# A nanobody against a Kurthia YopX domain protein

A tyrosine on one strand of the target stands out at this site, met by a cluster of the nanobody's framework side chains. The target is a YopX protein domain-containing protein from Kurthia, possibly just one domain of it. All structures and binding effects here come from computation rather than measurement.

Target sequence: MGNYRTGDKVVIRKDLIIDKWYDGLVWCKWKEHLKHLDYAVIVDVYGDGIYMIENGWVISELMIHQDK

Starting nanobody: EVQLVESGGGLVQPGGSLRLSCAASGVTSSDSSMGWFRQAPGKGREFVATHGLRKGGSRTNYADSVKGRFTISRDNAGNSVYLQMNSLRAEDTAVYYCLFESYDDDVPPGQARYWGQGTQVTVSS

Backbone model:
């Protein structure tokens, strides 16, 4: 179950580590620019905390900054 | 340039098994996520399973609804992915799509994702 819906604006965590796995997805070097966006827009919801953001990247809910 | 072809779909009775295959062509690096998503009529596309391969390490992830019944695997070259589906239920009926996403450090942002055309799985008595 995921917390987000299509159209939601989410902030990517700044503490993601290159080559570390998050829900079976890796955070790799070319994804680093996502940390500097003001937000990313959810464009597809796949369930189980798996989403697509604008520009076609599949991400895990574990990559999304959670409120304090 | 990457093209994905799914196969292995068909009609099967509840409790039966099927094995899906997805072959990628045009791939220059095995560092990638390959996975399965499915879409039932009138519903959104949902996550089934992924297999990530990066610098010799690998990880899998499964939707809660398929854990223990489905197994994702990948060939040694990393260009094909398989989904063994056991104990099939009517709610597993869907078109199953293969997704490829490159982890290559040199791929431009937003240019590394490809979907297959889909293969139909029907579970019906």
């Amino acid at each position: 179950m995921g917390n987000y819906r299509t159209g939601d604006k989410v902030v990517i965590r700044k503490d993601l580590i290159i080559d570390k796995w998050y829900d079976g997805l890796v955070w790799c070097k070319w994804k680093e620019h996502l940390k500097h966006l003001d937000y990313a827009v959810i464009v597809d919801v796949y369930g189980d905390g798996i989403y697509m953001i604008e520009n076609g990247w599949v991400i895990s809910e574990l990559m999304i900054h959670q409120d304090k | 340039e990457v093209q994905l072809v799914e196969s292995g779909g068909g009609l099967v009775q509840p409790g039966g098994s099927l094995r899906l295959s997805c072959a990628a062509s045009g791939v220059t690096s095995s560092d990638s996520s390959m996975g399965w998503f499915r879409q039932a009529p009138g519903k959104g596309r949902e996550f089934v399973a992924t297999h990530g391969l990066r610098k010799g390490g690998s990880r899998t992830n499964y939707a809660d609804s398929v854990k223990g019944r489905f197994t994702i695997s990948r060939d040694n070259a990393g260009n094909s992915v398989y989904l063994q589906m056991n104990s099939l239920r009517a709610e597993d009926t869907a078109v199953y799509y293969c997704l490829f996403e490159s982890y290559d450090d040199d791929v431009p942002p937003g240019q590394a994702r490809y979907w297959g055309q889909g293969t139909q799985v029907t579970v019906s008595s």

Numbering is sequential along each chain, without an antibody scheme. That tyrosine is the target's Tyr46, contacted by the binder's Phe37, Arg45, Phe47 and Trp115. CDR2 lies against target Asp19 and Trp21, while CDR3 reaches from Val26 across a helix bearing Trp30 and Lys31 to Trp57 and Val58. Each variant is built on the working design, the best so far, and compared with it.

## 1. A112N

A112N is predicted to underperform the working design. In CDR3, alanine packs against target Trp57, whereas asparagine meets Trp30 instead. Binder Pro109 also gains Trp30, but packing on the target's Val26, Asp48 and Met52 slips elsewhere, and these losses may outweigh the gains.

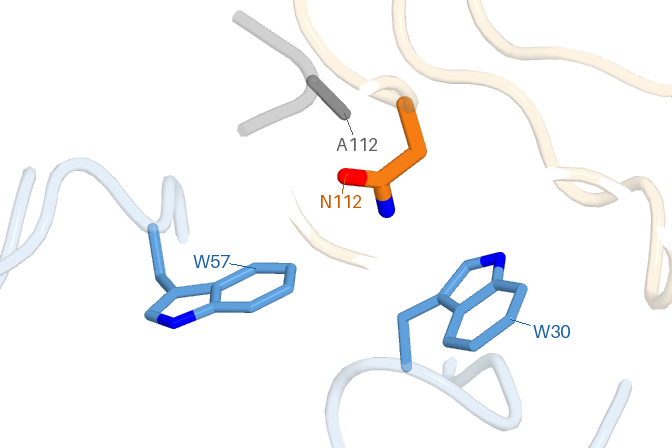
A112N with target Trp30 and Trp57, showing the old side chain in gray, the new in orange and target residues in blue. Throughout, dashed lines are the polar contacts of just the one model drawn; the text goes by what most predictions agree on, which may be fewer bonds.

## 2. R113N

The R113N variant is expected to bind about as well as the working design. This CDR3 arginine packs on target Met52 and Gly56 and hydrogen-bonds to the Gly56 backbone. Asparagine gives up the packing but keeps the bond, suggesting that the bond matters more than length or charge.

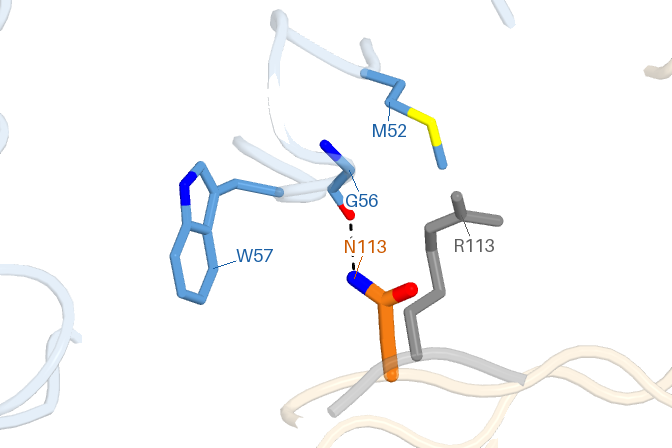
R113N with target Met52, Gly56 and Trp57.

## 3. E101M+R113Y

E101M+R113Y looks like a far worse binder in the prediction. CDR3's Glu101 forms a salt bridge with target Lys31 and a hydrogen bond to the Val58 backbone. Methionine lacks the charge, and tyrosine puts a ring where Arg113 meets Gly56. No reliable pose emerges, and the blame cannot be divided.

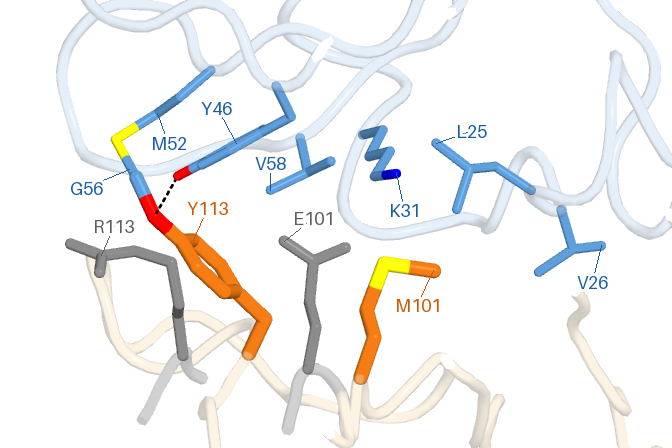
E101M+R113Y with target Lys31, Met52, Gly56 and Val58.

## 4. S58Y

S58Y is dropped, with weaker predicted binding. Ser58 in CDR2 only grazes target Trp21. Tyrosine could in principle stack on that ring, but the modelled pose is too uncertain to explain the loss.

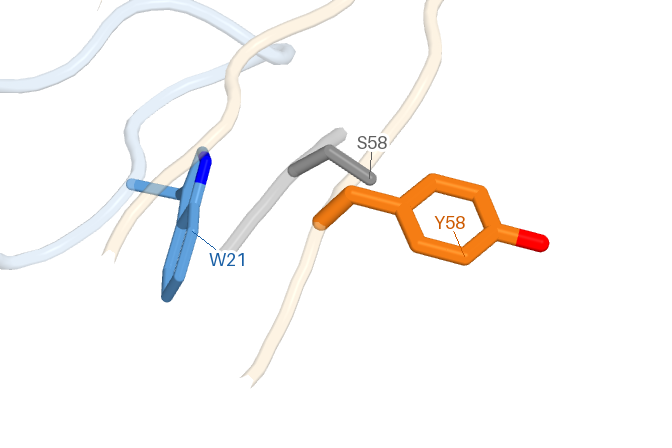
S58Y with target Trp21.

## 5. G52S

G52S is a computed setback. CDR2's Gly52 lightly contacts target Trp21 and Gly24. The variant cannot be placed reliably, but even a small side chain may crowd this spot or restrict the backbone.

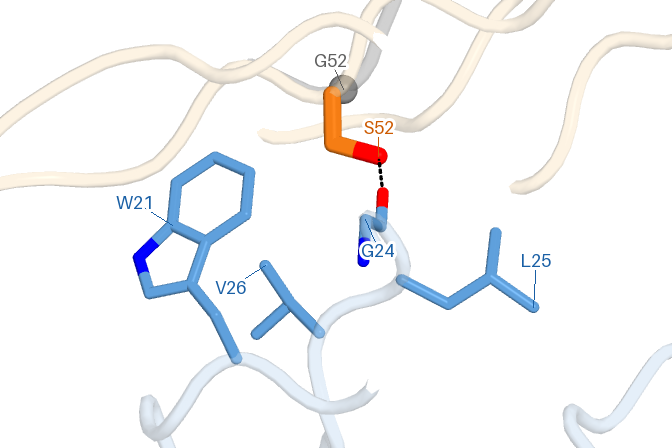
G52S with target Trp21, Gly24, Leu25 and Val26.

## 6. Y103F+D105G

Y103F+D105G weakens the predicted interaction. In CDR3, Tyr103 packs on target Val26 and Cys28 and hydrogen-bonds to the Val26 backbone, while Asp105 rests against Lys29. The replacements remove the tyrosine hydroxyl and the acidic side chain together, and an uncertain pose leaves the cause open.

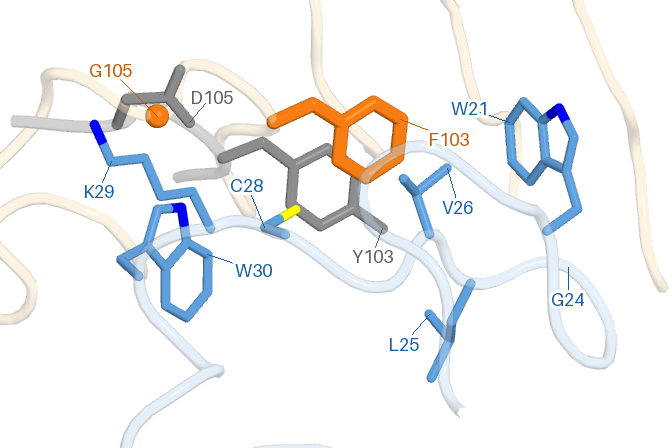
Y103F+D105G with target Val26, Cys28 and Lys29.

## 7. L99I+V107F

L99I+V107F falls far below the working design in the prediction. Both positions are in CDR3, Leu99 brushing target Val58 and Val107 brushing Trp30. Altered branching or added bulk could disturb the loop, but these slight contacts do not explain so large a loss, and the new pose is unreliable.

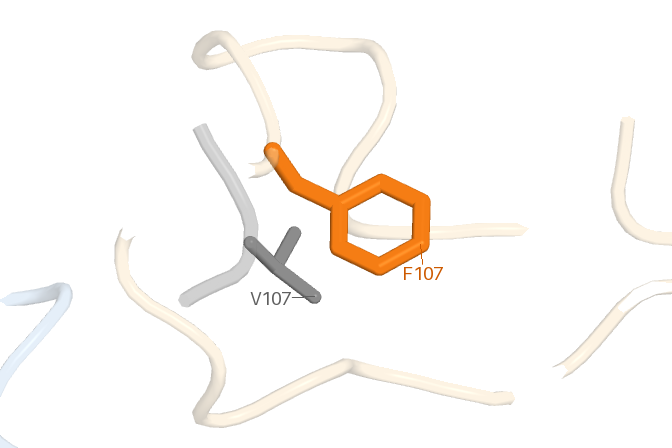
V107F, with no target residue near enough to be drawn.

## 8. L99V+D105G

The L99V+D105G variant is modelled as a much worse binder, with no dependable pose. Valine shortens the reach toward target Val58, and glycine removes the side chain against Lys29. Each position has now featured in two losing pairs, but neither is tested alone.

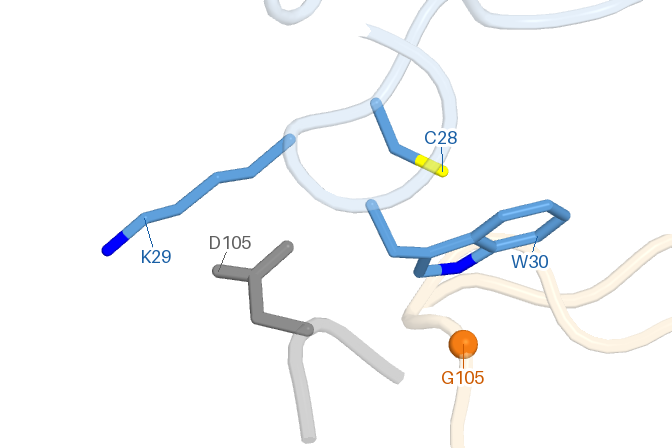
D105G, laid onto the earlier design's pose, with target Cys28, Lys29 and Trp30.

## 9. S33H

S33H looks like a poorer binder in the model. CDR1's Ser33 just reaches target Leu25. An imidazole ring may be too large here, though the placement is too doubtful to show it.

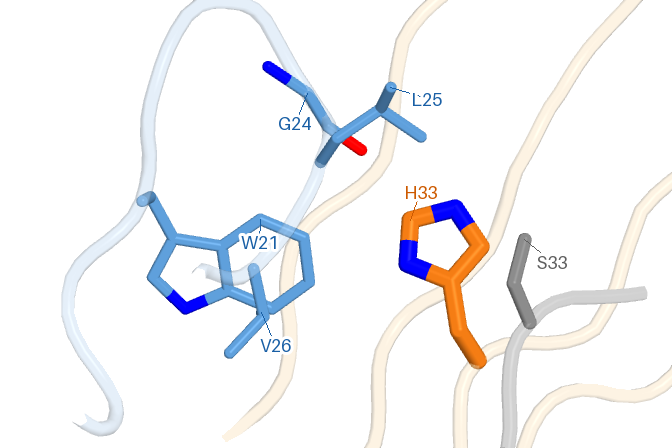
S33H with target Trp21, Gly24, Leu25 and Val26.

## 10. E101L

E101L is dropped, with far weaker predicted binding and no settled pose. Leucine's side chain can neither pair with target Lys31 nor hydrogen-bond to the Val58 backbone. This single replacement suggests that the carboxylate is an anchor, and its loss could also account for variant 3.

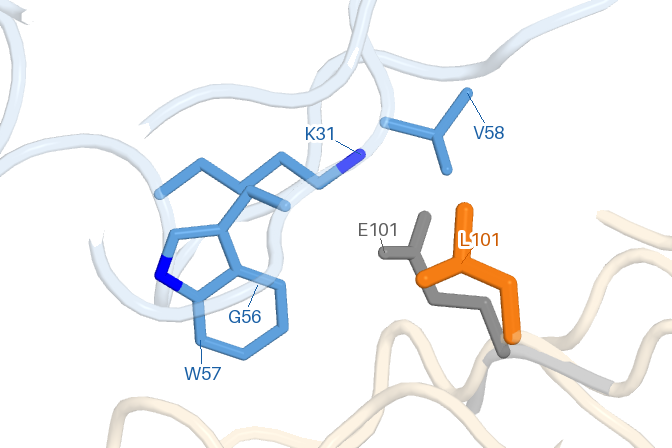
E101L, laid onto the earlier design's pose, with target Lys31, Gly56, Trp57 and Val58.

## 11. R59I+Y103V

R59I+Y103V is a predicted setback. CDR2's Arg59 lies against target Trp21, an arrangement that suits a guanidinium group, and Tyr103 covers Val26 and Cys28. Both become shorter, branched hydrophobes. The pose is uncertain, and either could be responsible.

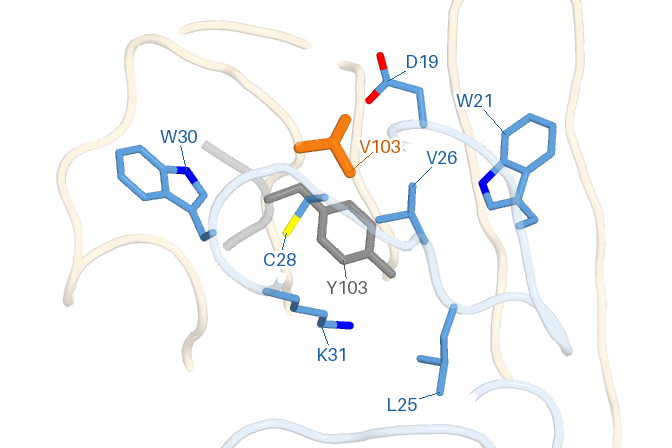
Y103V with target Trp21, Val26 and Cys28.

## 12. S102L+V107I

S102L+V107I makes the computed interaction weaker. Both CDR3 residues skim target Trp30, and both grow larger and more hydrophobic. That might be expected to suit a tryptophan, but no trustworthy pose results, and the contacts do not explain the decline.

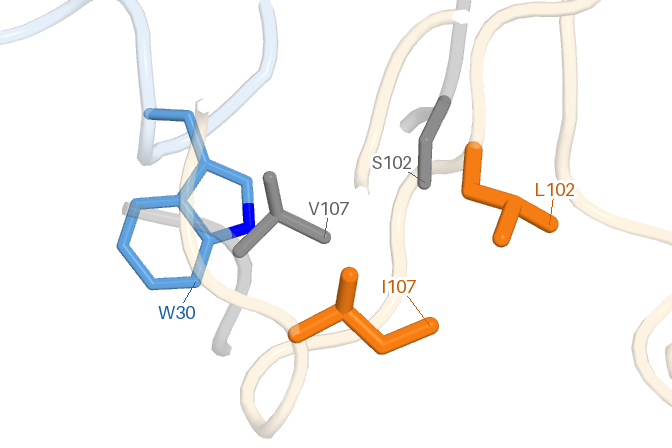
S102L+V107I with target Trp30.

## 13. Y103N

Y103N is predicted to outperform the working design and is carried forward. Asparagine still packs on target Val26 and Cys28 but loses tyrosine's hydrogen bond. Binder Ser33 now bonds to the Val26 backbone instead, and Thr50 to the Asp23 backbone.

There are costs: binder Lys55 loses its salt bridge to target Asp19, and binder Asp31 approaches that same negative charge. Some packing on target Val26 and Met52 also goes. A small polar residue may let the neighboring loops settle better. Size alone is not an established explanation, since valine lost here, albeit alongside another replacement.

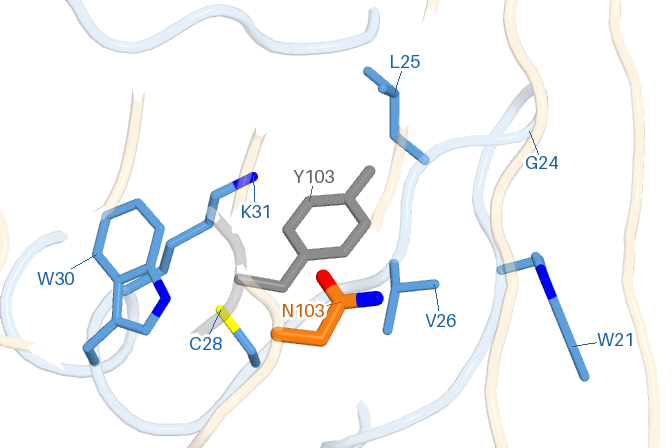
Y103N with target Leu25, Val26 and Cys28.

## 14. R113L

The R113L variant is expected to bind worse than the new working design. Arg113 now hydrogen-bonds to the backbones of target Asn55 and Gly56 and packs on Gly56 and Trp57. Leucine packs on Trp57 and Val58 but makes neither bond. Given that asparagine was tolerated earlier, this position probably needs a hydrogen-bonding side chain.

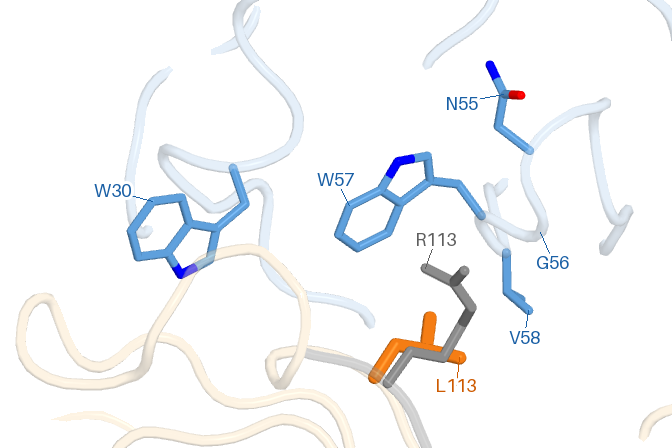
R113L with target Asn55, Gly56, Trp57 and Val58.

## 15. R54V

R54V looks like a better binder in the prediction and becomes the working design. CDR2's Arg54 makes a salt bridge and a backbone hydrogen bond with target Asp19, and packs on Asp19 and Trp21. Valine forfeits the polar contacts, keeps the packing and adds Val26. Binder Asp31 also stops crowding Asp19. Compact hydrophobic packing and less repulsion plausibly outweigh the salt bridge.

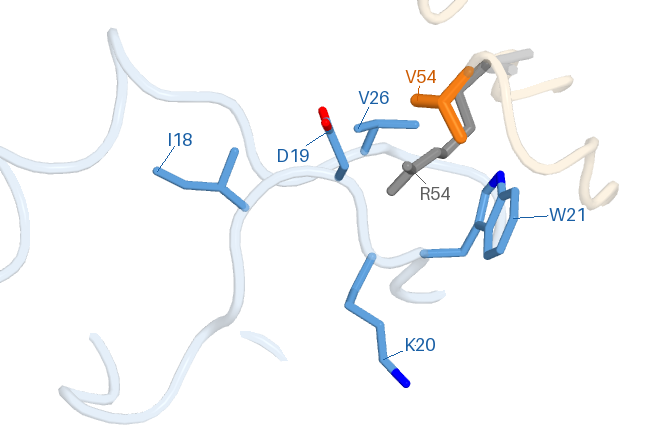
R54V with target Asp19, Trp21 and Val26.

## 16. T50L+A112N

T50L+A112N is kept, with stronger predicted binding. In CDR2, leucine gives up threonine's hydrogen bond to the target's Asp23 backbone but still packs on Gly24 and Leu25, a natural partner for a hydrophobe. Asn112 contacts both target Trp30 and Trp57, whereas in variant 1 it lost Trp57. Binder Trp115 gains packing on Tyr46, while Ser33 loses its packing on Leu25.

A112N alone was unfavorable in the starting design. Leucine may supply the gain, or the altered surroundings may now suit asparagine; no variant separates the two.

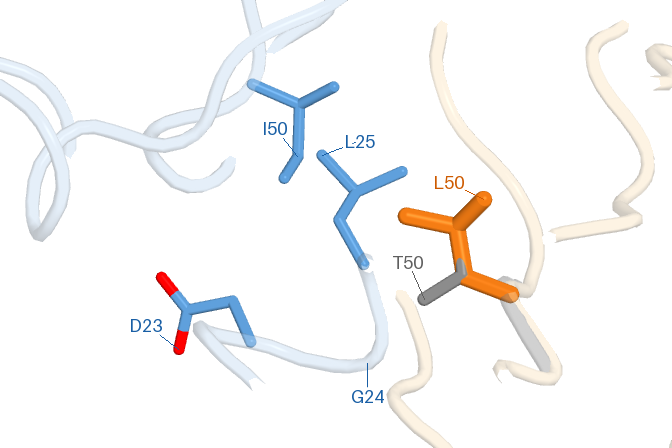
T50L with target Asp23, Gly24 and Leu25.

## The final design

The best design overall carries T50L+R54V+Y103N+A112N. It is predicted to bind far better than the starting nanobody, with a confidently modelled interface.

Final sequence: EVQLVESGGGLVQPGGSLRLSCAASGVTSSDSSMGWFRQAPGKGREFVALHGLVKGGSRTNYADSVKGRFTISRDNAGNSVYLQMNSLRAEDTAVYYCLFESNDDDVPPGQNRYWGQGTQVTVSS

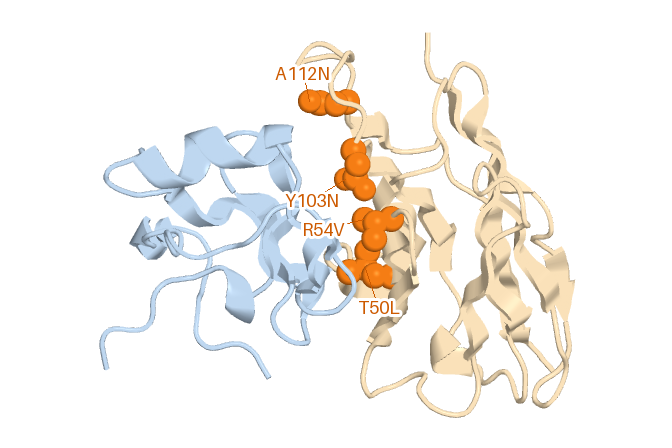
The final complex, with the target in pale blue, the binder in pale orange and side chains that differ from the start as orange spheres.

## What the target wants

The predictions favor a glutamate at binder position 101, paired with target Lys31, and a hydrogen-bonding side chain at 113 facing the Gly56 backbone. Hydrophobic replacements at either are best avoided. Framework Phe37, Arg45, Phe47 and Trp115 enclose target Tyr46 in the final model, though none was varied.

Along the target's stretch from Asp19 to Cys28, the models prefer compact residues: valine at binder position 54, asparagine at 103, glycine at 52 and serine at 33 and 58. Leu50 against target Leu25, and Asn112 against Trp30 and Trp57, are supported only as a pair. Enlarging residues that only graze the target consistently accompanies poorer predicted binding, so a light contact should not be read as room to fill.